# Pairing a minibinder with an exposed strand of DUF1902

How does a small protein grip a surface that mixes exposed backbone, oily side chains and negative charge? This site on a bacterial DUF1902 domain-containing protein has all three: a strand edge offers hydrogen bonds, while the neighbouring helix carries hydrophobic residues among glutamates.

All structures here, and all verdicts on binding, are computed rather than measured.

Target: MSQSFYVKAIWDAEASVWTSESNIQGLVLETATLAEFEAMARHFAPELLAENLGIKGHVPVRFEAAGGFDVIAA

Starting minibinder: GKSSVNIIAIRARSEEEAEERERRLRRMIEKLRRRFGEEEEPEPEIEVEVGAGRYVMRVRRLSRRVARELERRWLRR

Co-folded model of the target and the binder:
């Protein structure tokens, strides 16, 4: 369809979780790792697209991530 | 039509954290329903799934207005 969907993972350093921003209505995620974030988004997006937006079938979703990490140098 | 669904999947590191997060979610839903005059509507259905250090809440039968506002506020903990 003409509507494009996205899911963005944003690192919240104070809470130590990846949080979600998306135009897929109803998707609210907080995960410890980015890999888990993508897995959860992939898992739940179809249900939300169908139930909230009436969209079925093959839907491309753009995935973005924004964050950082700390290291301990020895 | 059809009411909306929210999928709220969070990491809970303890049973206590999970319970606190659930209580906060339920209070937030109640506040939003009052704000939008929806207290007389049927109560939303909340299904909770716990496993593998995850806490997944499916909230069904929210009005679209409440659902959108809940999304905006939940990310602030």
């Amino acid at each position: 369809m003409s509507q494009s969907f996205y899911v963005k993972a944003i690192w919240d350093a104070e809470a130590s979780v990846w949080t979600s921003e998306s135009n897929i209505q109803g998707l609210v995620l907080e995960t410890a790792t980015l890999a888990e974030f993508e897995a959860m988004a992939r898992h739940f997006a179809p249900e939300l697209l169908a139930e909230n937006l009436g969209i079925k079938g093959h839907v491309p979703v753009r995935f973005e991530a924004a964050g950082g990490f700390d290291v301990i140098a020895a | 039509g059809k009411s909306s669904v929210n999928i709220i999947a969070i990491r809970a590191r303890s049973e206590e954290e999970a319970e606190e997060r659930e209580r906060r979610l339920r209070r937030m839903i109640e506040k939003l329903r009052r704000r939008f005059g929806e207290e007389e509507e049927p109560e939303p259905e909340i299904e909770v799934e716990v496993g593998a250090g995850r806490y997944v809440m499916r909230v069904r039968r929210l009005s679209r207005r409440v659902a959108r506002e809940l999304e905006r506020r939940w990310l602030r903990r």

The binder's first strand pairs with target G26, V28 and E30, and its third strand faces the target helix. Each variant is compared with the parent, the best design so far. Residues belong to the binder unless marked as the target's.

## I10A

Problem: I10, in the first strand, rests against target E30. What does shrinking it to alanine do?

Solution: Predicted binding is much stronger, and this variant becomes the parent. A10 still touches target E30, and A9 now reaches target M40 and F44, although R21 loses its salt bridge. The smaller side chain probably lets the strand settle closer.

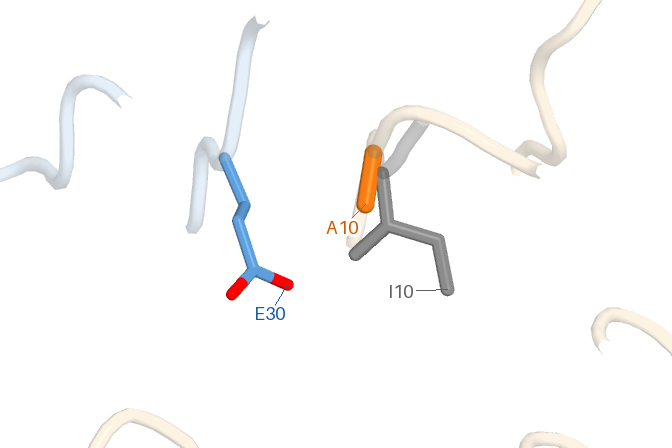
I10A beside target E30, with the old side chain gray, the new one orange and target residues blue. The close-ups each come from a single predicted structure, whose polar contacts are dashed; the text goes by what most predictions agree on, which may be fewer bonds.

## E71G

Problem: E71, in the second helix, touches target V28 and hydrogen-bonds to the backbone of target G26. Can glycine stand in?

Solution: Predicted binding is reduced. Glycine loses the hydrogen bond, only grazes target V28 and may also loosen the helix.

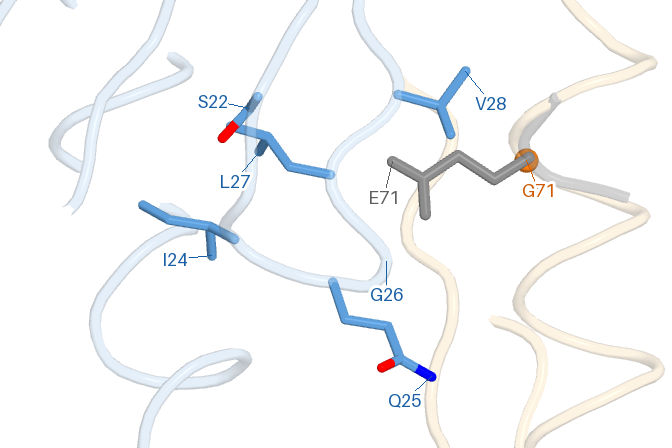
E71G near target Q25, G26 and V28.

## R54Y+L75P

Problem: Third-strand R54 forms a salt bridge with target E36 and touches target M40, while loop residue L75 meets target S20 and V28. How do tyrosine and proline compare?

Solution: This is a predicted gain, and both substitutions are carried forward. Y54 lies against target T31, E36 and M40, hydrogen-bonding to target E36 and the backbone of target A32. P75 only brushes target E30. Either substitution could be responsible.

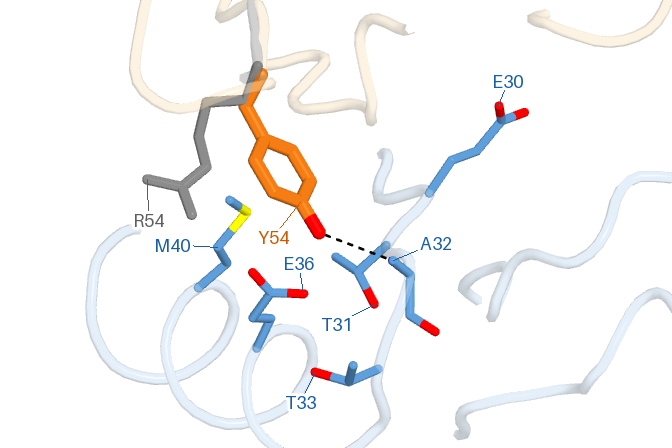
R54Y among target T31, A32, E36 and M40.

## A10H+R64N

Problem: A10 touches target E30, and second-helix R64 hydrogen-bonds to target Q25. What happens with histidine and asparagine?

Solution: Predicted binding is far weaker. Both new residues make only glancing contact with those partners. Histidine may be too bulky for position 10, but the lost hydrogen bond could also matter.

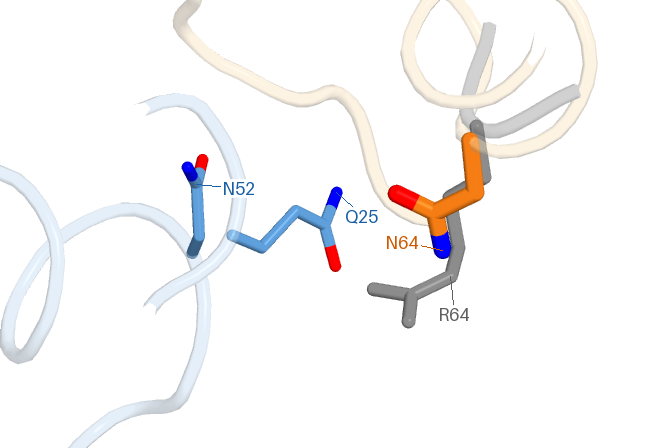
R64N near target Q25 and N52.

## R13E+V50P

Problem: Loop residue R13 hydrogen-bonds to the backbone of target A15, while second-strand V50 has no lasting target contact. Do glutamate and proline suit these positions?

Solution: The predicted loss is large. E13 loses the hydrogen bond and adds negative charge near an acidic target. Proline may separately disrupt the binder's own sheet.

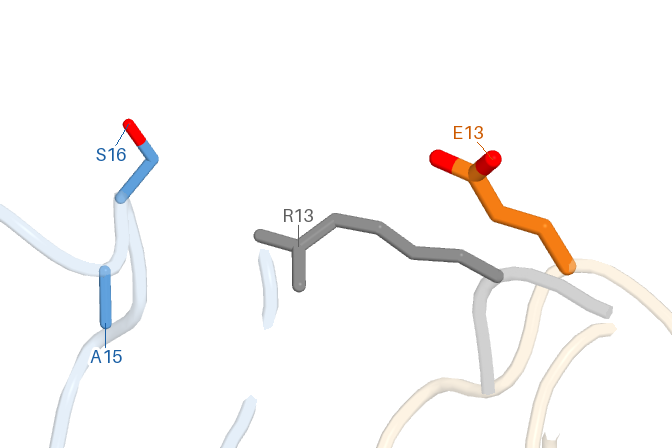
R13E near target A15 and S16.

## R11N+R60E

Problem: First-strand R11 touches target V17 and A32 and bonds to the backbones of target S16 and E30. Third-strand R60 forms a salt bridge with target E47. How do asparagine and glutamate fare?

Solution: The variant is inferior by the score. N11 finds new hydrogen bonds to target A32 and E36, but R13 and Y54 lose contacts. E60 sits near target E47, where repulsion plausibly contributes.

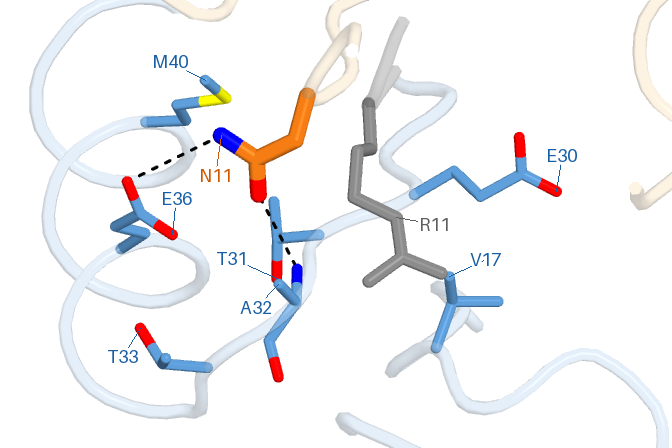
R11N among target V17, E30, A32 and E36.

## R11E

Problem: R11 spans target S16, V17, E30 and A32. What follows from reversing its charge?

Solution: Predicted binding is weaker. E11 keeps only the backbone pairing with target E30, and R13 loses its hydrogen bond. Arginine's reach toward target S16 and V17, which asparagine also lacks, seems useful.

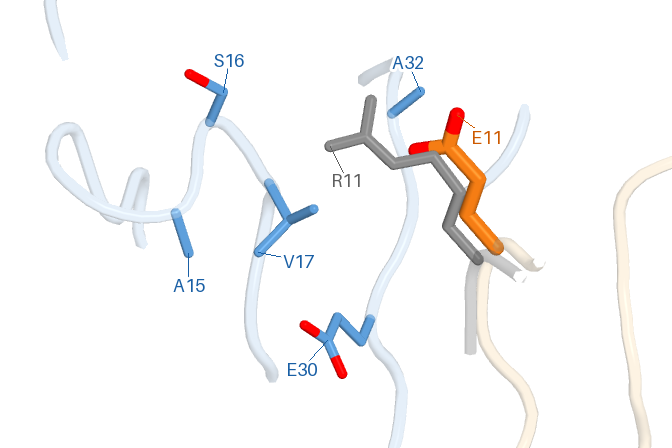
R11E near target S16, V17, E30 and A32.

## A10I

Problem: A10 sits against target E30. Does restoring isoleucine matter in the current parent?

Solution: By the model, this variant is much less likely to bind. I10 still touches target E30, but A9 loses target F44. This mirrors I10A and suggests that bulk here holds the strand away.

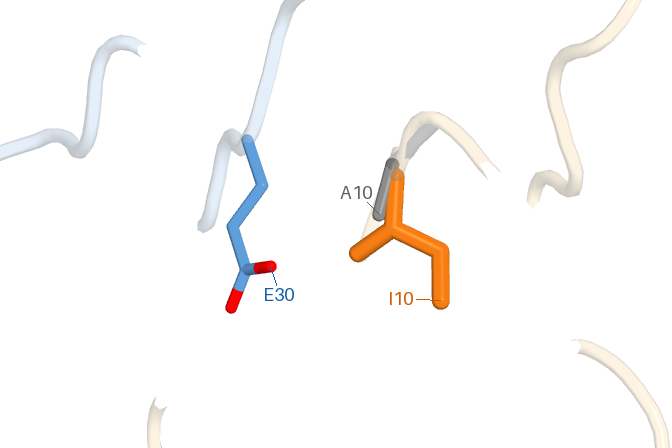
A10I beside target E30.

## A9L

Problem: A9 pairs its backbone with target V28 and E30 and touches target F44. What does a larger hydrophobic side chain do?

Solution: Predicted binding falls sharply. The binder shifts, L9 touches target V28 without the former backbone pairing, and V5 loses its hold on the target helix. New hydrogen bonds form at N6 and I8, but leucine apparently cannot fit the original arrangement.

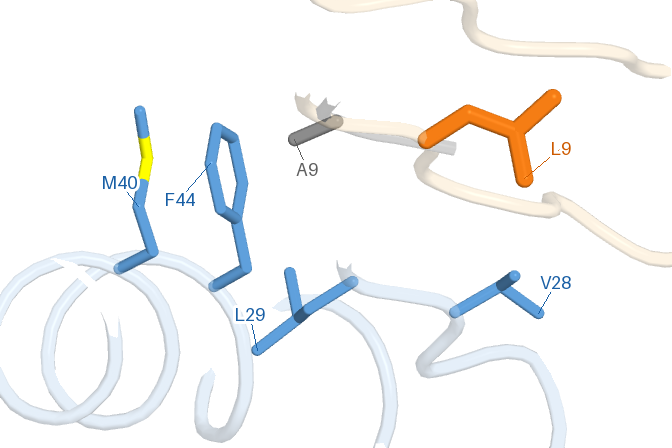
A9L among target V28, L29, M40 and F44.

## Y54W+R58K

Problem: Y54 contacts target T31, A32, E36 and M40, and third-strand R58 forms a salt bridge with target E47. Are tryptophan and lysine equivalent?

Solution: Predicted binding is essentially unchanged, and the parent stays. K58 keeps the salt bridge, yet W54 makes no persistent target contact. The contacts do not explain this tolerance, which cautions against calling tyrosine essential.

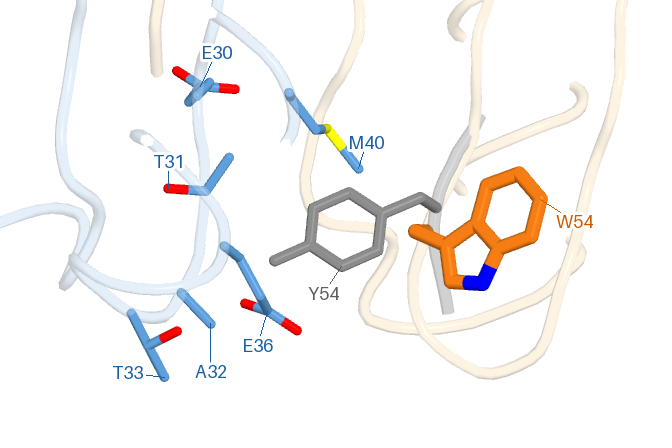
Y54W near target T31, A32, E36 and M40.

## I7S

Problem: First-strand I7 pairs with the backbones of target G26 and V28 and leans on target F44, E47 and L48. Can serine do this job?

Solution: The variant is far inferior by the score. S7 retains the pairing and still touches target F44 and L48, but a small polar group probably covers that oily patch poorly.

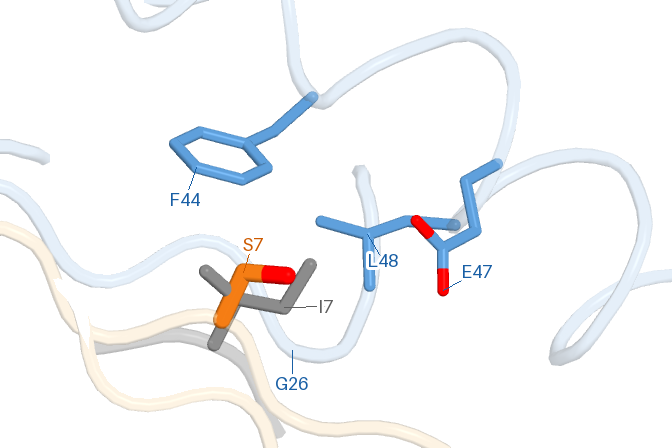
I7S among target G26, F44, E47 and L48.

## R13A+R60K

Problem: R13 bonds to the backbone of target A15, and R60 pairs with the charge of target E47. What changes with alanine and lysine?

Solution: The result is a predicted loss. Neither new residue holds a target contact, so positive charge alone does not preserve the salt bridge here. Their separate costs are unknown.

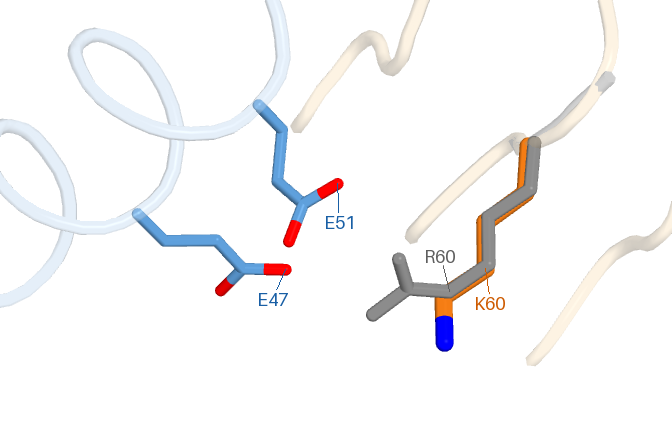
R60K near target E47 and E51.

## R21V

Problem: R21, in the first helix, only skims target E30. Does valine make a difference?

Solution: Predicted binding is greatly reduced. V21 has no stable target contact, R13 loses its hydrogen bond, and E71 no longer rests against target G26. So faint an original contact hardly explains the loss; arginine may support the fold or the overall charge attraction.

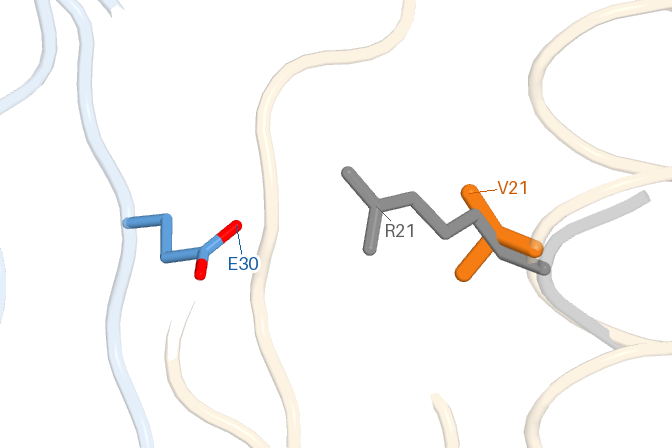
R21V near target E30.

## A9P

Problem: A9 touches target F44 while its backbone bonds to target V28 and E30. How does proline behave here?

Solution: Predicted binding is much weaker. P9 touches target L29, M40 and F44, but backbone pairing disappears at positions 9 and 11. Proline has no amide hydrogen to donate, and as with leucine, broken pairing is the likely cost.

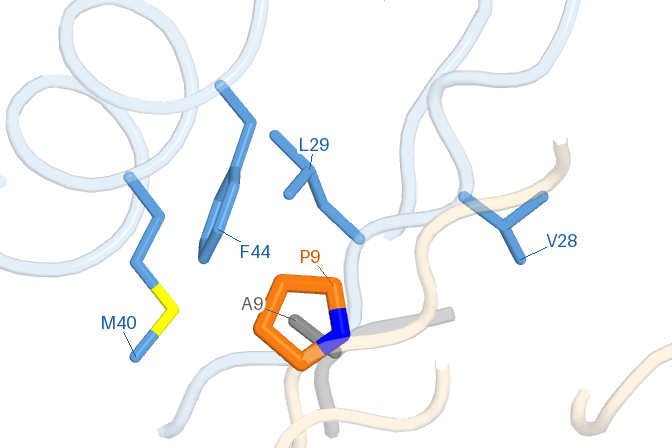
A9P among target V28, L29, M40 and F44.

## K2P

Problem: K2, in the N-terminal loop, makes no regular contact with the target. What does proline do there?

Solution: Predicted binding is improved, and this variant becomes the parent. P2 has no regular target contact either, so the contacts offer no explanation. A stiffer terminus is one possibility.

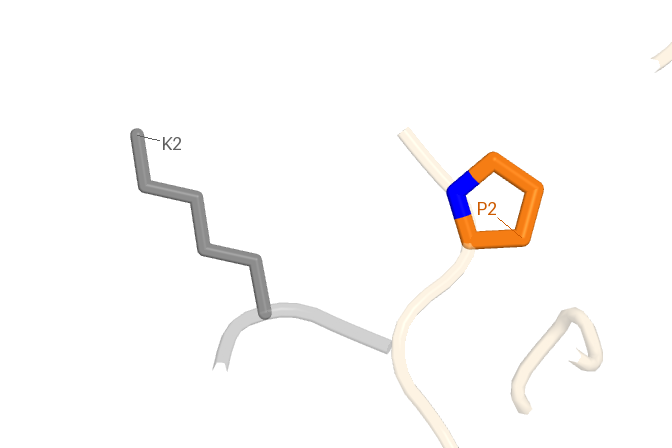
K2P with the old binder laid onto the new pose and no target residue close enough to draw.

## A10D+P75R

Problem: A10 lies against target E30, which P75 scarcely reaches. What do aspartate and arginine bring?

Solution: They bring a large predicted loss. R75 gains contacts with target S20 and L27, but D10 puts negative charge beside target E30, and A9 loses target F44. Aspartate is the likelier cause, though it is not tested alone.

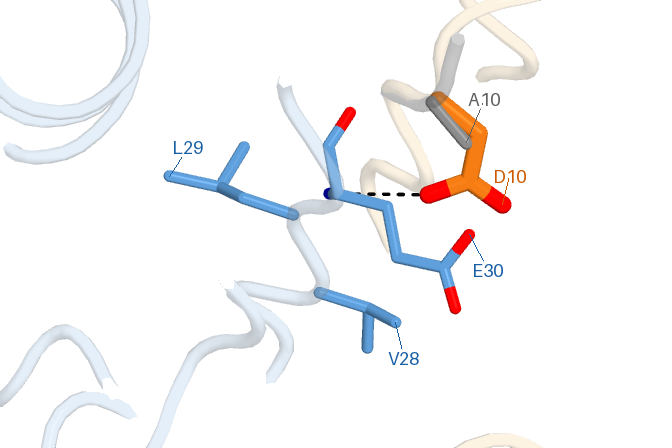
A10D beside target V28, L29 and E30.

## K2P+I10A+R54Y+L75P

The best design overall carries these four substitutions. Its predicted binding is far stronger than the starting design's, and its interface is modelled with confidence.

Final sequence: GPSSVNIIAARARSEEEAEERERRLRRMIEKLRRRFGEEEEPEPEIEVEVGAGYYVMRVRRLSRRVARELERRWPRR

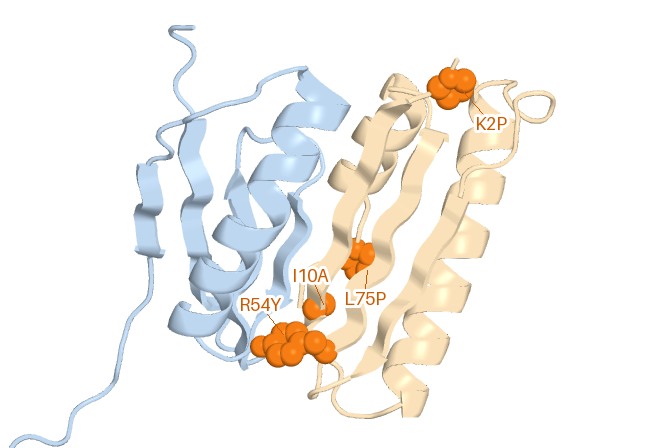
The final complex, with the target pale blue, the binder pale orange and side chains that differ from the start as orange spheres.

## What this target wants

The predictions favor a strand whose positions 7, 9 and 11 pair with the backbones of target G26, V28 and E30. They prefer hydrophobic isoleucine at 7 against target F44 and L48, small alanines at 9 and 10, and a long arginine at 11.

Around that strand, they favor keeping E71 for its bond to target G26, arginines at 13, 21 and 60, and a positive residue at 58 near target E47, although 13, 58 and 60 are only changed in pairs. Position 54 accepts either aromatic residue tried, and proline suits position 2.

The models argue against bulk at 9 or 10, a small polar residue at 7, acidic side chains beside target E30 or E47, and proline within the binder's strands.